Varying a nanobody against ribosomal protein bS6

The target is small ribosomal subunit protein bS6 from Clostridium botulinum: MRKYETVFILNPALDEEGYKANVEKFKGVIENSGGTVDNVDLWGKRKLAYEVKKVSEGYYTLMNFTADTELPKELDRVFRITDTVIRHMIITQE

The starting nanobody, numbered sequentially along its chain: QVQLQESGGGLVQAGGSLRLSCAASGRTDGIYAMGWFRQAPGKEREFVTAILVVFGPTNYADSVKGRFTISRDNAKNTAYLQMNSLKPEDTAVYYCAGSESLRTRIESKYAYWGQGTQVTVSS

All structures and binding effects here are computed rather than measured, and could be mistaken.

In silico, V54A and N59W in CDR2, together with E100Q and S101Q in CDR3, should lower affinity. A54 nearly loses target M89, while W59 adds packing on target R46. The hydrogen bonds from binder 100 and 101 to target Q93 and E5 disappear, although Q101 makes its own to Q93. No single edit can be blamed, and the starting design remains the running best.

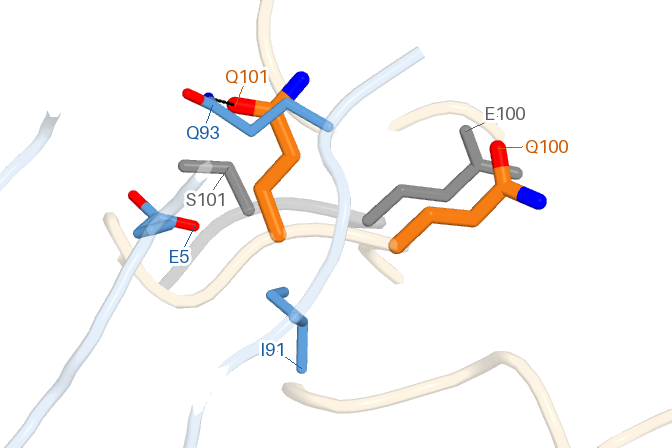
S101Q and E100Q near target E5, I91 and Q93, with old side chains gray, new ones orange and target residues blue. Each close-up shows one of several predicted models, with close polar atoms joined by dashes; the discussion ignores those that don't recur across predictions.

The effect of L102F, in CDR3, on binding is predicted to be favorable. Leucine bonds through its backbone to target E5 and packs against E5, T6, V7, L62 and I91. Phenylalanine keeps all this and reaches M89, probably filling this largely hydrophobic strand surface more fully. The variant becomes the running best.

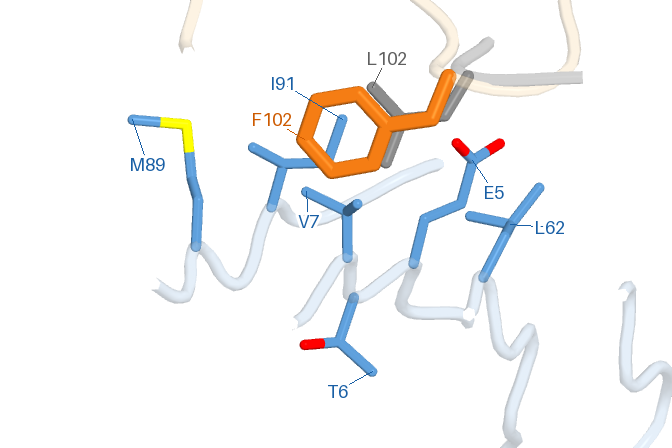
L102F with target E5, T6, V7, L62, M89 and I91.

The variant combining Y32R in CDR1 with F102V, R103T and T104M in CDR3 is expected to lose much affinity. R32 and M104 keep their predecessors' contacts, but the small V102 gives up target T6, L62 and M89. T103 trades packing on target L62 and N64 for a hydrogen bond to E5. Lost packing is a plausible cause, and the edits are dropped.

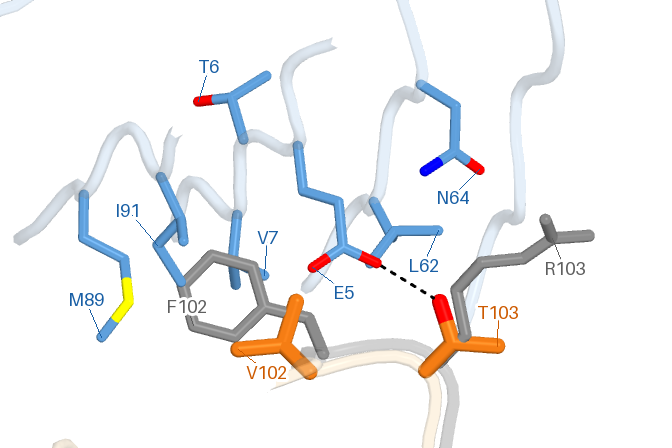
F102V and R103T among target E5, V7, L62, N64 and M89.

Binding-wise, the F55L variant is predicted to be unchanged. At this CDR2 position, leucine keeps target V7, R87 and M89 while releasing I9 and H88. A smaller hydrophobic side chain apparently suffices, but the running best retains F55.

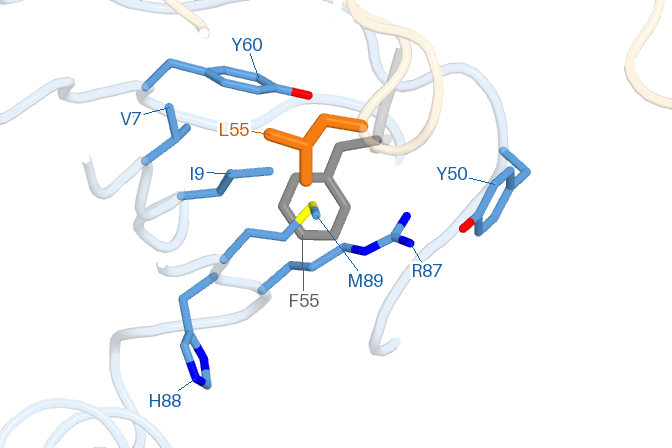
F55L with target V7, I9, R87, H88 and M89.

In silico, F55Q, G56Y and T58E in CDR2, combined with R103T, should sharply lower affinity. Q55 leaves target V7, R87, H88 and M89 and hydrogen bonds to A49 and Y50. Y56 rests on target A49, E58 preserves a backbone bond to R46, and T103 again bonds to E5. The new polar contacts may not repay the lost hydrophobic burial, and the variant is discarded.

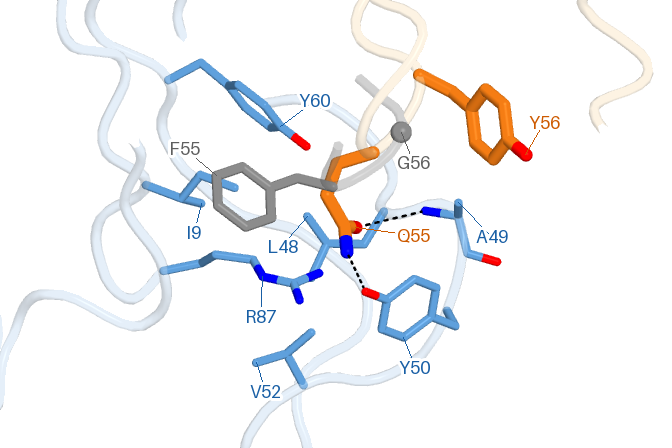
F55Q and G56Y near target I9, A49, Y50 and R87.

The computed effect of F55D, G56W, P57W and F102T on binding is strongly detrimental. No reliable bound arrangement emerges, so the new contacts are unknown. The edits replace both interface phenylalanines with small polar residues and put bulky rings into CDR2; either change could be responsible. None is kept.

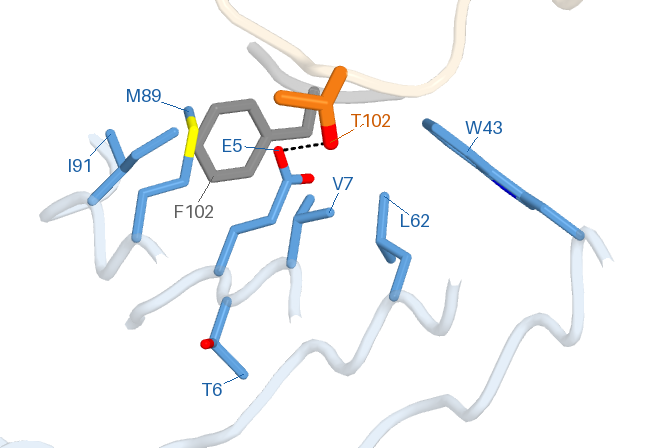
F102T with target E5, V7, L62, M89 and I91.

The G56N variant is expected to keep the affinity of the running best. Glycine only grazes target K47 and A49, whereas asparagine packs on A49. Neighboring binder F55 gains target A49 and Y50 but loses V7, H88 and M89, an exchange that seems to balance. G56 stays.

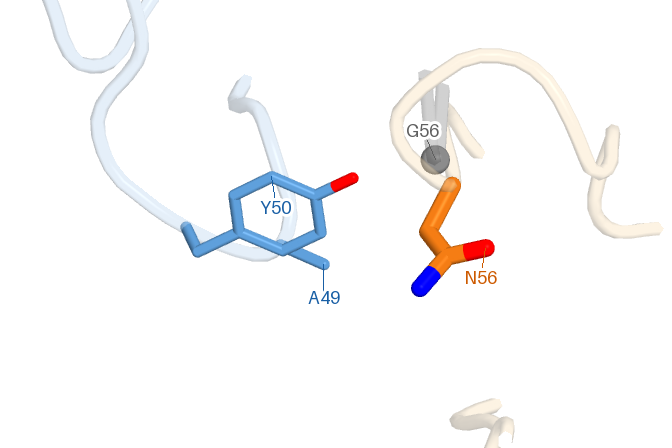
G56N beside target A49 and Y50.

Binding-wise, the V54D variant is modelled as unchanged. Packing on target M89 gives way to a backbone hydrogen bond with R87, and binder F55 gains a backbone bond to target Y60. These may offset the lost packing, and the edit is not adopted here.

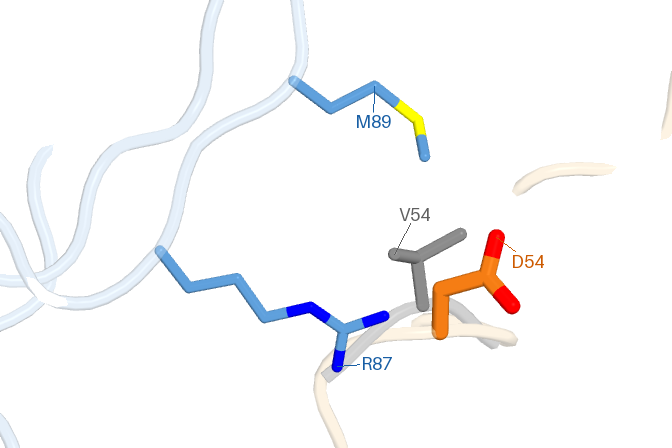
V54D beside target R87 and M89.

In silico, L52F and P57V in CDR2, with E100D and F102Y in CDR3, should greatly lower affinity. The original L52 and P57 both lie against target W43. A larger residue at 52 might crowd that spot, and the tyrosine hydroxyl might suit the hydrophobic site at 102 poorly. With no dependable model of the complex these remain guesses, and the variant is set aside.

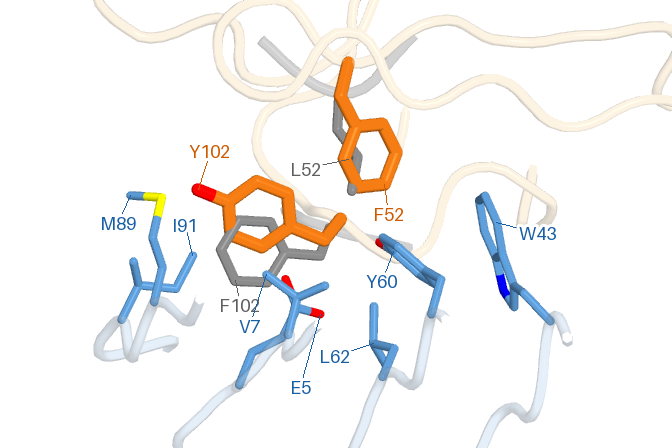
F102Y and L52F with target V7, W43, Y60, L62 and M89.

The predicted effect of G56M, T58Y, S101I and R103S on binding is severely detrimental. M56 and Y58 add packing on target A49 and R46, and S103 replaces packing with hydrogen bonds to E5 and N64. However, I101 cannot make serine's side-chain bond to target E5, and binder E100 loses its bond to Q93. Those losses may outweigh the gains, and the running best stands.

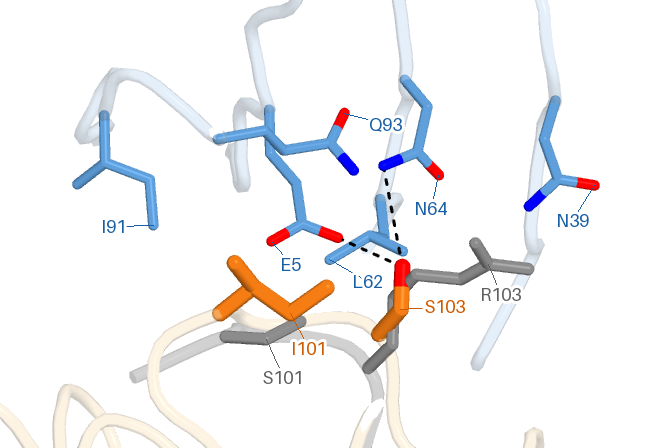
R103S and S101I near target E5, L62, N64 and Q93.

The G56S variant should retain the predicted affinity of the running best. Like glycine, serine only brushes target A49, and contacts elsewhere shift little. Position 56 seems to tolerate small polar residues without benefiting, so glycine remains.

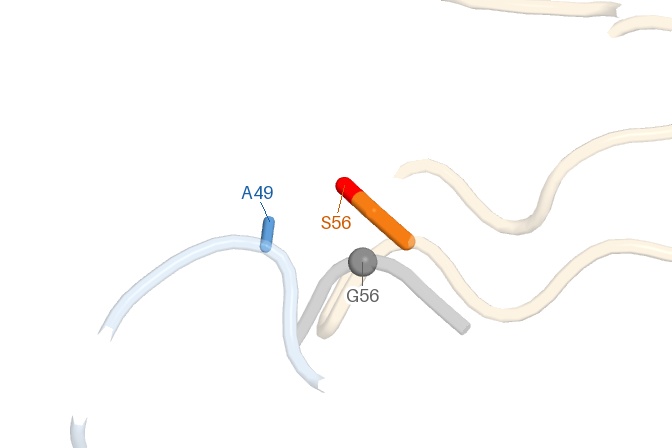
G56S beside target A49.

Binding-wise, the I51A variant is computed to be unchanged. Neither side chain at this CDR2 position makes lasting contact with the target, which probably explains the result. Binder F55 exchanges target H88 for Y60, and the edit is left out.

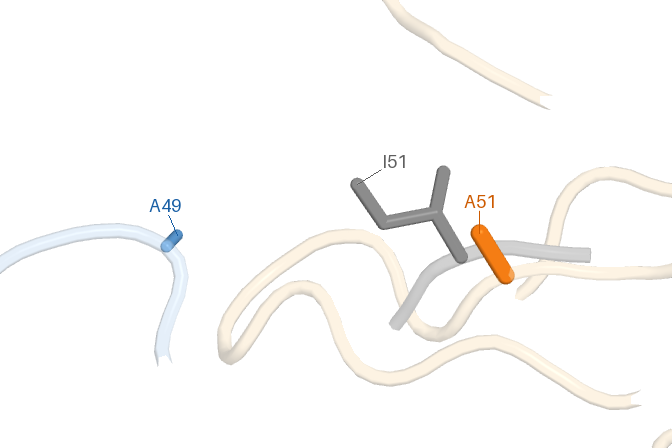
I51A with target A49.

In silico, Y32N should lower affinity. The CDR1 tyrosine packs against target I91, whereas the shorter asparagine hardly reaches I91 or M89. Binder F55 gains contacts with target A49 and Y60, but these apparently do not compensate. Y32 stays.

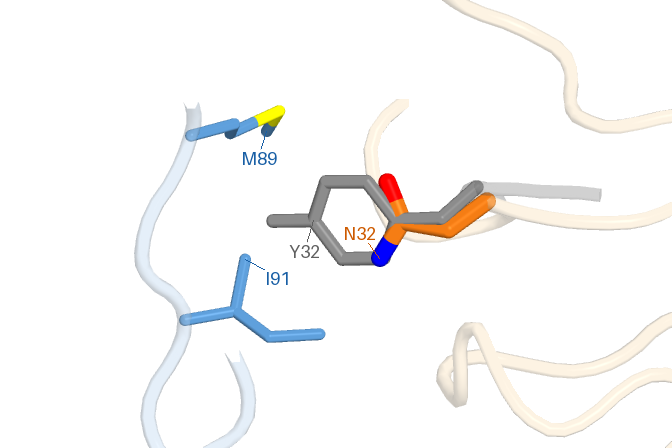
Y32N beside target M89 and I91.

The effect of Y32H, V54D, F55L and E100R on binding is predicted to be favorable. H32 keeps a ring against target I91, and R100 keeps the backbone bond to Q93. D54 bonds through its backbone to target R87, and L55 does so to Y60 while packing on V7, R87 and M89. Binder N59 and T104 lose target W43. V54D and F55L are each neutral alone, so the gain may come from the other edits or from the combination; the contacts do not settle it. The whole set enters the running best.

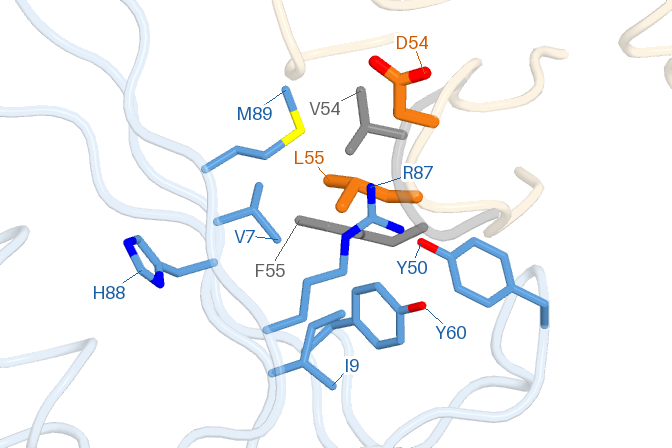
F55L and V54D with target V7, Y60, R87 and M89.

The P57G variant is expected to gain substantial affinity. Proline packs on target Y60, but its backbone nitrogen cannot donate a hydrogen bond. Glycine forms a backbone-to-backbone bond with target K47 and a backbone bond to Y60. Binder L52 also gains target V7 and Y60, and L55 gains I9. Removing the ring probably lets CDR2 settle closer, and this variant becomes the running best.

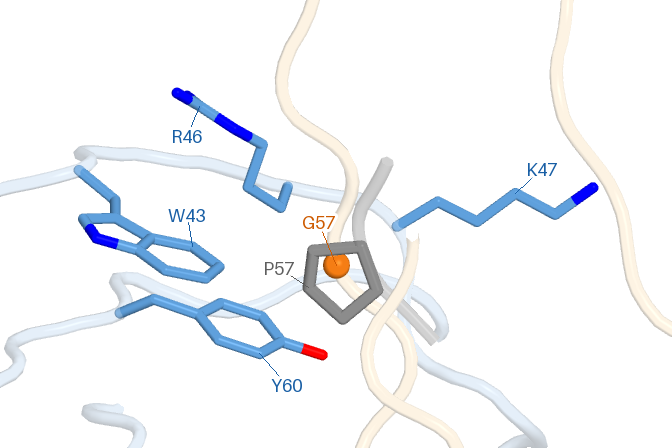
P57G among target W43, R46, K47 and Y60.

Binding-wise, the G57L variant is predicted to be greatly impaired. Leucine packs on target W43, R46 and Y60, but glycine's backbone bonds vanish, along with the contacts that binder L52 and L55 had just gained. Leucine has a backbone NH, so the advantage of glycine seems to depend on its small size or flexibility. G57 is retained.

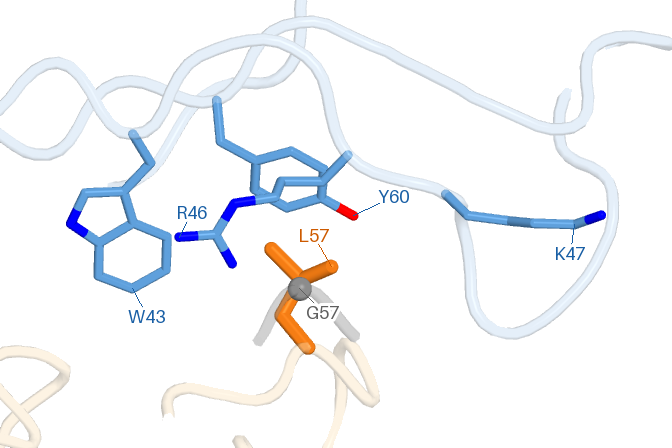
G57L among target W43, R46, K47 and Y60.

In silico, R103N should not alter affinity. Arginine packs on target L62 and N64, while asparagine hydrogen bonds to E5 and N64. Either arrangement seems acceptable, which cautions against blaming position 103 alone for the earlier combined losses. R103 stays.

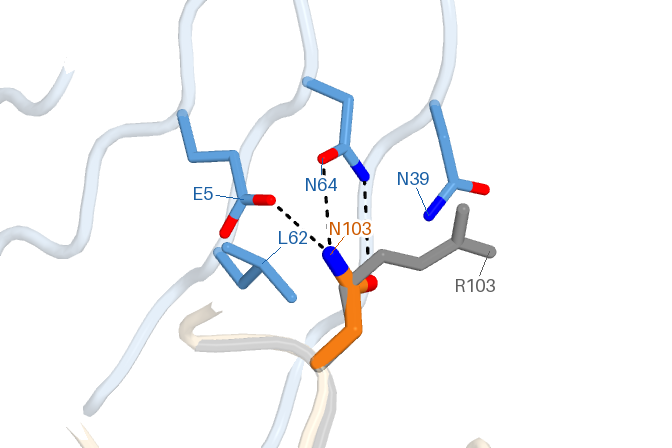
R103N near target E5, N39, L62 and N64.

The modelled effect of F102L on binding is neutral. Leucine keeps the backbone bond to target E5 but loses L62 and M89, while binder R100 exchanges its bond to target Q93 for a salt bridge with E94. That bridge may compensate, or the ring's earlier advantage may depend on the surrounding residues. F102 is kept.

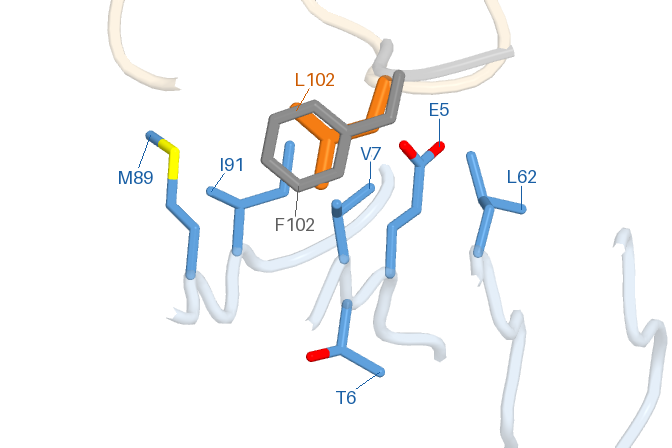
F102L with target E5, T6, V7, L62, M89 and I91.

The best design overall carries Y32H, V54D, F55L, P57G, E100R and L102F. Its interface is modelled with confidence, and it is predicted to bind far better than the start.

Its sequence is: QVQLQESGGGLVQAGGSLRLSCAASGRTDGIHAMGWFRQAPGKEREFVTAILVDLGGTNYADSVKGRFTISRDNAKNTAYLQMNSLKPEDTAVYYCAGSRSFRTRIESKYAYWGQGTQVTVSS

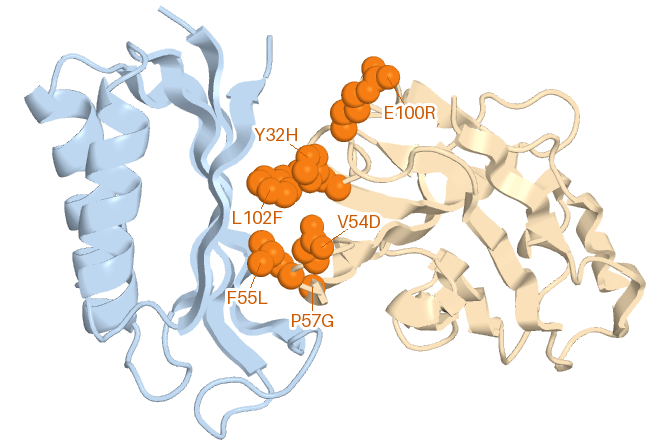
The final complex, with the target pale blue, the binder pale orange and side chains that differ from the start as orange spheres.

The predictions favor a binder that covers the target's hydrophobic strand residues V7, I9, L62, M89 and I91. This calls for phenylalanine or, depending on context, leucine at binder 102, either of those at 55, and a ring such as tyrosine or histidine at 32. Binder L52 packs against target V7, W43 and Y60, while glycine at 57 gives the clearest gain, apparently by letting the backbone bond to K47 and Y60. Further hydrogen bonds link binder 54 and 58 to target R87 and R46, S101 and the backbone of 102 to E5, and the backbone of 100 to Q93.

Binder positions 51, 54, 56 and 103 tolerate the single edits tried. The predictions disfavor proline or leucine at 57 and asparagine at 32. Small or polar residues at 55 and 102, and loss of serine at 101, also look risky, although they appear only in combined edits.